Engineer: The target is a sigma factor-like helix-turn-helix DNA-binding protein from Mycoplasmatota: MEIEKRTRFLELWDKYRHFLTVKQQEIFQMYLIEDMSYGEIGEILNTTRNNAYESVKSSMNKLEEIDKKMKG

The starting antibody Fv, with heavy (HC) and light (LC) chains each numbered sequentially, is: VH: EVQLVQSGAEVKKPGASVKVSCKASGYFSEFALIHWVRQAPGQGLEWIGYIMPVLGITTYARKFQGRVTMTADTSTSTVYMELSSLRSEDTAVYYCARRGHGRQRAFAYWGQGTLVTVSS VL: DVQVTQSPSSLSASVGDRVTITCRSSQSLLDDEGKNWLSWYLHKPGKAPQLLIYEASSLKSGVPDRFSGSGSGTDFTLTISSLQPEDFATYYCQQNYNLQGTFGQGTKVEIK

Co-folded model of the target and the binder:
Amino acid sequence: MEIEKRTRFLELWDKYRHFLTVKQQEIFQMYLIEDMSYGEIGEILNTTRNNAYESVKSSMNKLEEIDKKMKG
Amino acid sequence: EVQLVQSGAEVKKPGASVKVSCKASGYFSEFALIHWVRQAPGQGLEWIGYIMPVLGITTYARKFQGRVTMTADTSTSTVYMELSSLRSEDTAVYYCARRGHGRQRAFAYWGQGTLVTVSS
Amino acid sequence: DVQVTQSPSSLSASVGDRVTITCRSSQSLLDDEGKNWLSWYLHKPGKAPQLLIYEASSLKSGVPDRFSGSGSGTDFTLTISSLQPEDFATYYCQQNYNLQGTFGQGTKVEIK
Repeated sequence: MEIEKRTRFLELWDKYRHFLTVKQQEIFQMYLIEDMSYGEIGEILNTTRNNAYESVKSSMNKLEEIDKKMKG
Repeated sequence: EVQLVQSGAEVKKPGASVKVSCKASGYFSEFALIHWVRQAPGQGLEWIGYIMPVLGITTYARKFQGRVTMTADTSTSTVYMELSSLRSEDTAVYYCARRGHGRQRAFAYWGQGTLVTVSS
Repeated sequence: DVQVTQSPSSLSASVGDRVTITCRSSQSLLDDEGKNWLSWYLHKPGKAPQLLIYEASSLKSGVPDRFSGSGSGTDFTLTISSLQPEDFATYYCQQNYNLQGTFGQGTKVEIK
């Protein structure tokens, strides 16, 4: 993840993470904060790397959607 | 800055249990995956396992299965490693450790170590 | 289970010497993105281990550039280009291919 994009999602996550489910928060924290690969997240959760990828993408979309609504 | 502070030295008899604490502070410390590593006298570093505090997920090295339990108190950012049925060969310095930032899977942050002595 | 084995177990060297330590993994540590998940640590009695090299060849911030790492797949090398008095210690490799970070048995570098 690019430095600017990571900084942006750290801000969004800090502001809006309570709109994510507990499981979404933990998966996104593994990716964003712990800087884990999708493969590592899959290993921890006993799931596929693609499932980890989809969860991270869903959380990113949700956080951006929330940010738009709060600004708009 | 990331800091890991461990509980003090312990002296135990064979057959007892020991519980070592590791309090994390700094960058997202309450979420951090914490590893445990030990070094017995004259021996190398030996990985024991890890805990992911909020989810409560643990993985233990095969050698320690059945004797080690890791727990967390997320309200205090503290993890615990308990080793039961102690033997003299469990005498070691026990470390907690955390991964570095920026996709460094390596352990960049270490606690100061806790000496556990098991004496007959 | 991924195992790593170091060579030699110990060596004697003088200040200024070039030192090499090897680490061999029981399976490839190269992932599908081209990263080699091997780390090197320095450990002195009474102190916590200190990270030197991550991802086989990346130098940890603040570590002197006389330390370098190389290798890929199953065979890796730590090199100290000119040994300094503070470098007499035990060195460990560690695999980070998975979360069960296995350490090598260590290489003790002693004063000749």

Analyst: All structures and outcomes here are computed predictions, untested by experiment.

Engineer: What happens with HC Phe31 to Tyr and HC Arg99 to Lys?

Analyst: Phe31 lies against target Trp13 and Gln29, and Arg99 forms a salt bridge with target Glu40. Predicted binding is stronger, so both substitutions stay. In a shifted pose, Tyr31 meets target Glu26, Gln29, Met30 and Glu34, while Lys99 hydrogen-bonds to the Glu34 backbone. HC Ser29 also bonds to Glu34, and HC Leu33 reaches target Ile44. Tyrosine may suit this largely polar patch, though either substitution could be responsible.

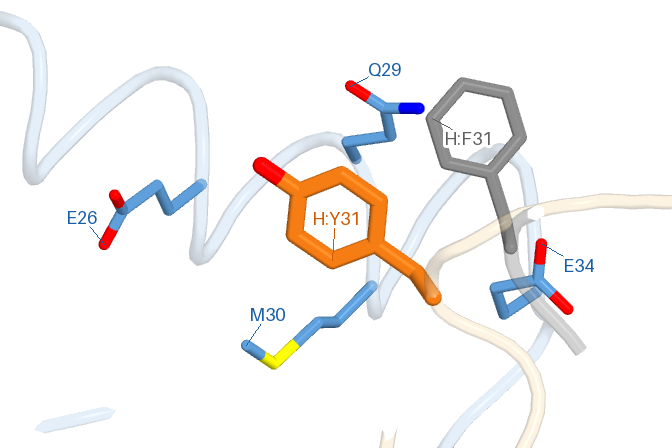
HC Phe31 (gray, overlaid on the new pose) to Tyr (orange), with target Glu26, Gln29, Met30 and Glu34 (blue). Throughout, dashed lines are the polar contacts of just the one model drawn; only those that persist from model to model count as bonds in the text.

Engineer: And HC Arg103 to Leu with HC Arg105 to Gln?

Analyst: Arg103 rests on target Asp35, while Arg105 hydrogen-bonds to target Ser37 and pairs with Glu40. The modelled interaction gets weaker. The pose shifts, Leu103 only grazes Asp35, and Gln105 holds Glu40 by a hydrogen bond instead of a salt bridge. Removing two positive charges beside acidic residues probably hurts.

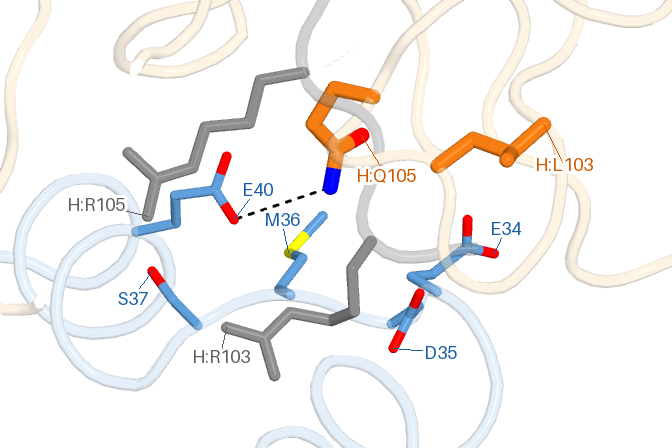
HC Arg103 to Leu and Arg105 to Gln, with target Asp35, Ser37 and Glu40.

Engineer: What about HC Leu33 to Trp and HC Lys99 to Tyr?

Analyst: Leu33 contacts target Ile44, and Lys99 bonds to the backbone of target Glu34. This mutant is predicted to bind far worse. It has no reliable pose, perhaps because two large rings crowd the interface.

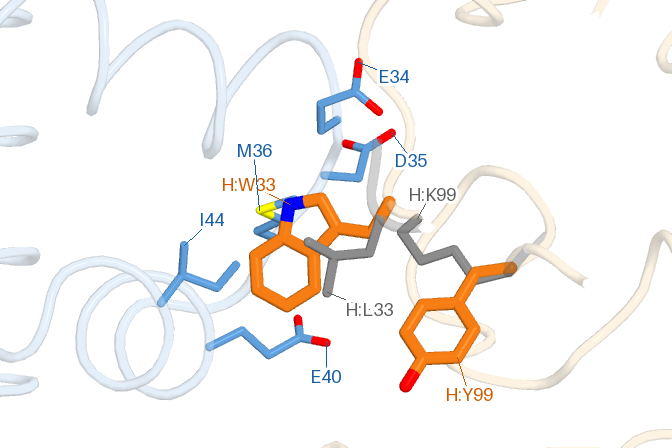
HC Leu33 to Trp and Lys99 to Tyr, overlaid on the earlier pose, with target Glu34, Glu40 and Ile44.

Engineer: How do HC Glu30 to Pro and HC Arg103 to Lys fare?

Analyst: Glu30 has no lasting target contact, and Arg103 rests on target Asp35. Predicted binding is stronger, making this the best design so far. Pro30 makes no steady contact either, Lys103 just brushes Asp35, and HC Tyr31 loses target Met30, so the contacts don't explain the gain.

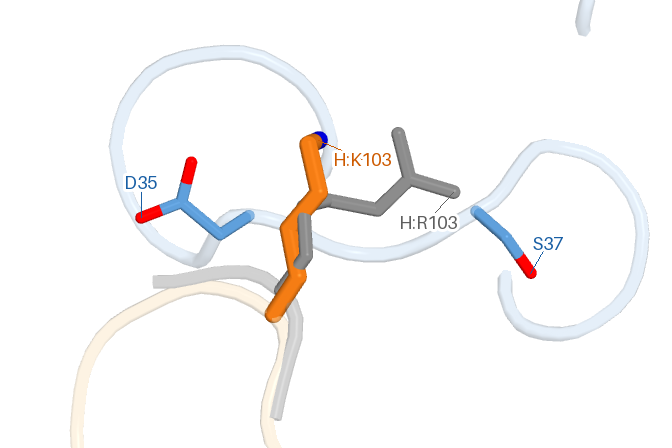
HC Arg103 to Lys, with target Asp35 and Ser37.

Engineer: Suppose we combine HC Tyr31 to Arg, Ala32 to Asn and Gly102 to His?

Analyst: Tyr31 sits against target Gln29 and Glu34. Ala32 and Gly102 skim Glu34, and Gly102 also skims target Asp35. The modelled interaction gets much weaker. Arg31 and Asn32 hydrogen-bond to Gln29 and Glu34 respectively, but His102 has no stable partner and HC Met52 loses target Ile44. The new bonds may not repay the lost packing.

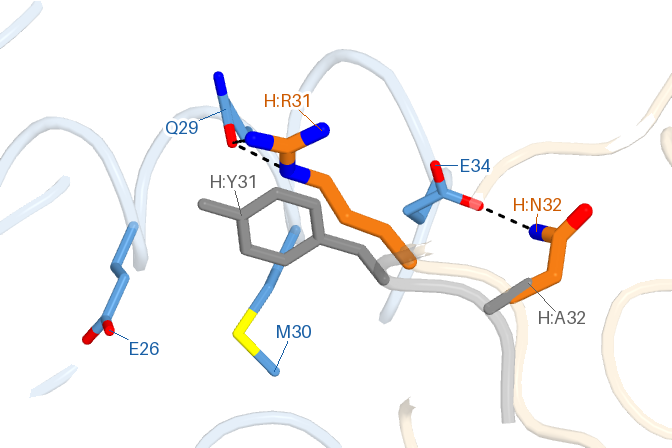
HC Tyr31 to Arg and Ala32 to Asn, with target Gln29 and Glu34.

Engineer: And HC Ala32 to Tyr with HC Lys99 to Trp?

Analyst: Both existing residues lightly touch target Glu34. Predicted binding is far weaker, and no dependable pose emerges. As with tyrosine at HC position 99, there may be too little room for rings.

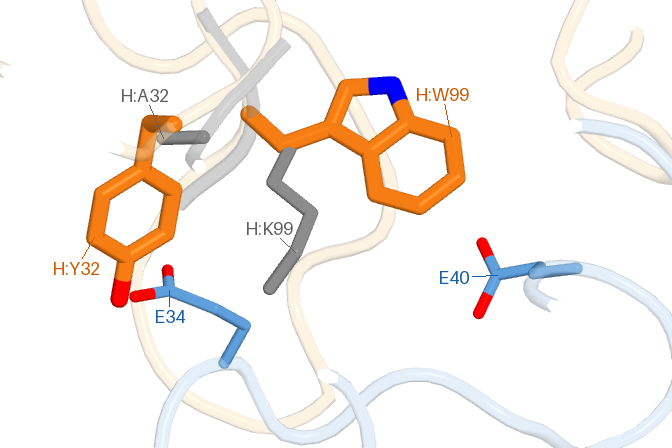
HC Ala32 to Tyr and Lys99 to Trp, overlaid on the earlier pose, with target Glu34 and Glu40.

Engineer: What do HC Ala32 to His and HC Leu55 to Ile do?

Analyst: Ala32 skims target Glu34, and Leu55 leans on target Glu26. The mutant is predicted to bind much worse. Yet His32 hydrogen-bonds to Glu34 and Ile55 retains Glu26, so the contacts leave the drop unexplained.

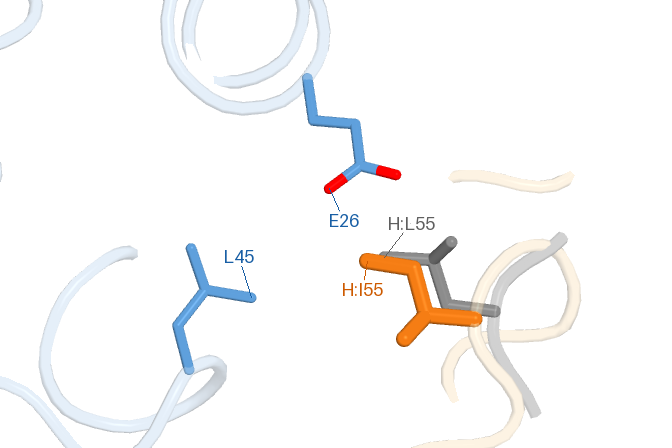
HC Leu55 to Ile, with target Glu26 and Leu45.

Engineer: How about HC Met52 to Ile and LC Asn98 to Leu?

Analyst: Met52 spans target Met30 and Ile44, while Asn98 grazes target Glu43. The modelled interaction gets far weaker, and the binder cannot be placed with confidence. Flexible methionine may fit that hydrophobic patch better than branched isoleucine, but the LC substitution could also matter.

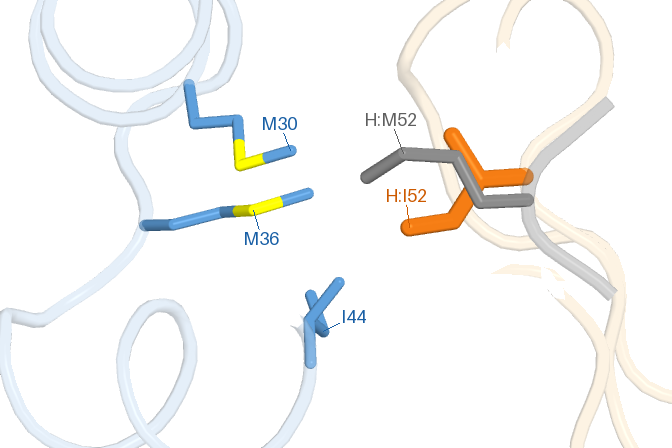
HC Met52 to Ile, with target Met30, Met36 and Ile44.

Engineer: What follows from HC Tyr31 to Phe and HC Leu55 to Tyr?

Analyst: Tyr31 contacts target Gln29 and Glu34, and Leu55 contacts target Glu26. Predicted binding is much weaker. The new residues keep the same partners, so the cause is unclear; it could be the missing hydroxyl at 31 or the added bulk at 55.

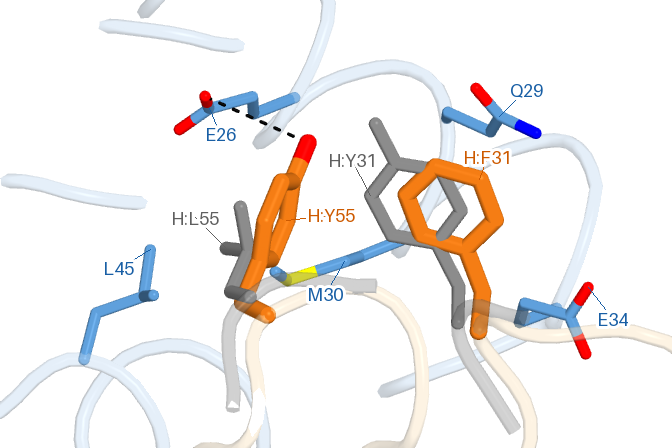
HC Tyr31 to Phe and Leu55 to Tyr, with target Glu26, Gln29 and Glu34.

Engineer: And HC Ala32 to Tyr, Leu33 to Ile and Lys103 to Ser?

Analyst: Leu33 lies against target Ile44, while Ala32 and Lys103 brush target Glu34 and Asp35 respectively. This one is predicted to bind worse. It docks differently, with Tyr32 on target Ile33, the backbone of HC Ile33 bonded to Glu34, and Ser103 grazing Asp35. The larger residue at 32 may push the binder into a poorer arrangement.

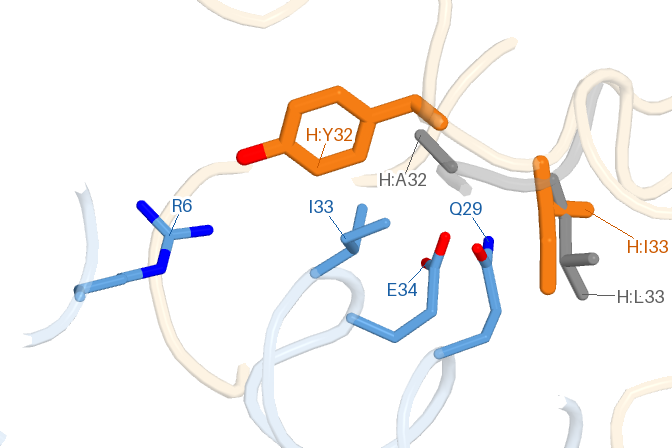
HC Ala32 to Tyr and Leu33 to Ile, the old binder overlaid on the new pose, with target Ile33 and Glu34.

Engineer: What about HC Val54 to Ala with LC Gln100 to Arg?

Analyst: Val54 has no consistent target contact, and Gln100 only skims target Glu43. The modelled interaction gets stronger, and both are carried forward. Neither new residue adds a contact, though HC Lys103 settles against target Asp35 and HC Met52 loses target Ile44. Arginine's charge may complement Glu43, but no salt bridge appears.

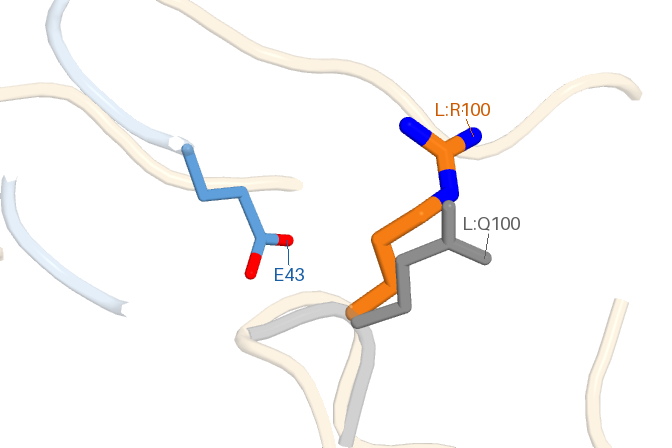
LC Gln100 to Arg, with target Glu43.

Engineer: How do HC Ser29 to Leu and HC Tyr50 to Asn fare?

Analyst: Ser29 hydrogen-bonds to target Glu34, and Tyr50 lightly touches target Glu43 and Ile44. Predicted binding is far weaker, with no trustworthy pose. Leucine's side chain cannot make serine's bond, and losing the ring at 50 may contribute.

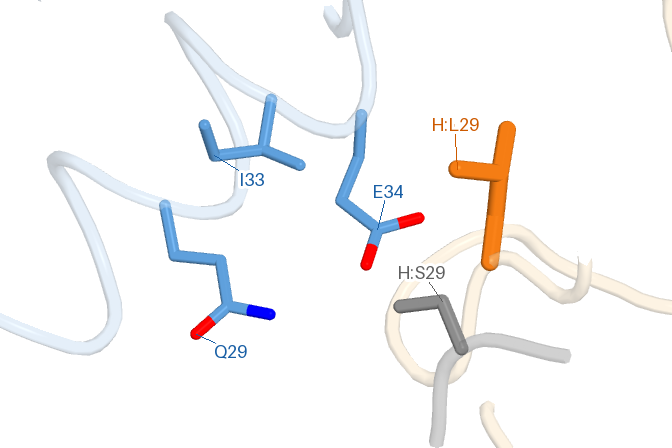
HC Ser29 to Leu, with target Gln29, Ile33 and Glu34.

Engineer: Suppose HC Met52 to Ile comes with HC Gly100 to Ala and LC Arg100 to Thr?

Analyst: Met52 rests on target Met30, Gly100 has no steady partner, and Arg100 grazes target Glu43. The mutant is predicted to bind far worse. Ile52 trades Met30 for target Ile44, and neither Ala100 nor Thr100 holds a contact. HC Lys103 gains a backbone bond to target Asp35, but HC Leu33 loses Ile44 and LC Leu99 loses its backbone bond to Glu43. Disturbed packing around Ile44 is a plausible cause.

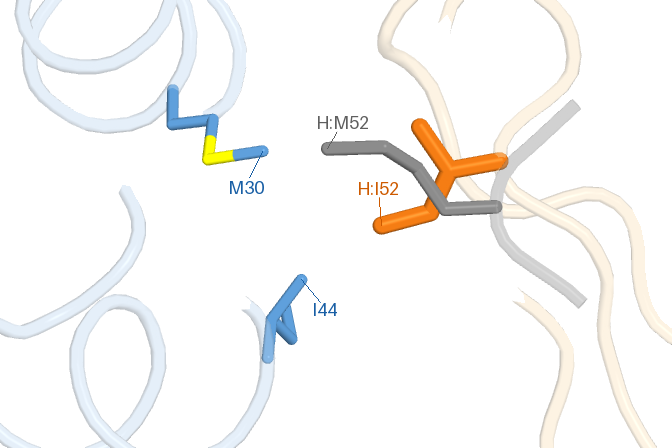
HC Met52 to Ile, with target Met30 and Ile44.

Engineer: And LC Trp37 to Gln with LC Asn98 to Thr?

Analyst: Trp37 makes no lasting target contact, and Asn98 brushes target Glu43. The pair is predicted to bind better and joins the best design so far. Contacts at both positions are unchanged, but HC Met52 regains target Ile44, suggesting an indirect effect.

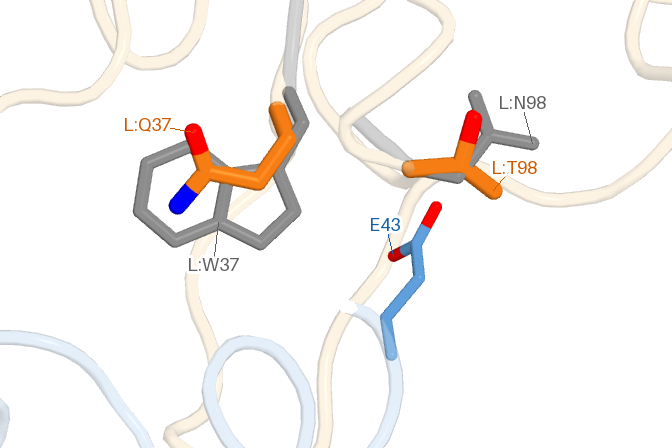
LC Trp37 to Gln and Asn98 to Thr, with target Glu43.

Engineer: What do HC His101 to Glu, LC Ser58 to Asn and LC Tyr97 to Val do?

Analyst: None of the old residues touches the target consistently. The modelled interaction gets stronger, so all three stay. The replacements also lack steady contacts, but LC Asp32 now hydrogen-bonds to target Ser37 and the Gly39 backbone, and LC Glu33 meets Ser37. The substitutions may help that LC loop settle, though none can be singled out.

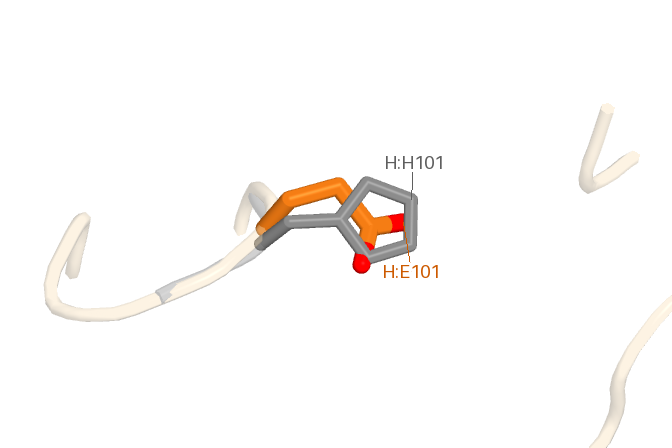
HC His101 to Glu, with no target residue near enough to show.

Engineer: Which design is best overall?

Analyst: That last mutant, which is predicted to bind far better than the starting antibody: VH: EVQLVQSGAEVKKPGASVKVSCKASGYFSPYALIHWVRQAPGQGLEWIGYIMPALGITTYARKFQGRVTMTADTSTSTVYMELSSLRSEDTAVYYCARKGEGKQRAFAYWGQGTLVTVSS VL: DVQVTQSPSSLSASVGDRVTITCRSSQSLLDDEGKNQLSWYLHKPGKAPQLLIYEASNLKSGVPDRFSGSGSGTDFTLTISSLQPEDFATYYCQQNVTLRGTFGQGTKVEIK

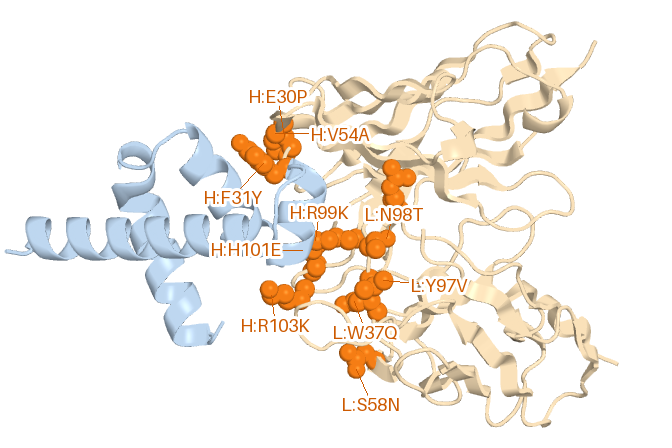
The final complex, with the target pale blue, the binder pale orange and substituted side chains as orange spheres.

Engineer: What does this target want from a binder?

Analyst: The predictions favor hydrophobic packing surrounded by polar contacts. HC Leu33, Met52 and Ile57 and LC Leu99 gather on target Ile44, with the flexible methionine also reaching target Met30. Tyrosine at HC 31 covers target Glu26, Gln29 and Glu34, supported by leucine at HC 55 and a small hydrogen-bonding residue at HC 29.

They also favor matched charges: HC Lys103 by target Asp35, HC Arg105 paired with target Glu40, and LC Asp32 paired with target Arg49.

They disfavor enlarging HC Ala32, rings at HC 33, 55 or 99, isoleucine at HC 52 or 55, and removing the positive charges at HC 103 and 105. These substitutions all came in combinations, so their individual effects remain inferences. Positions with little direct contact deserve attention too, since most of the predicted gains came from changing them.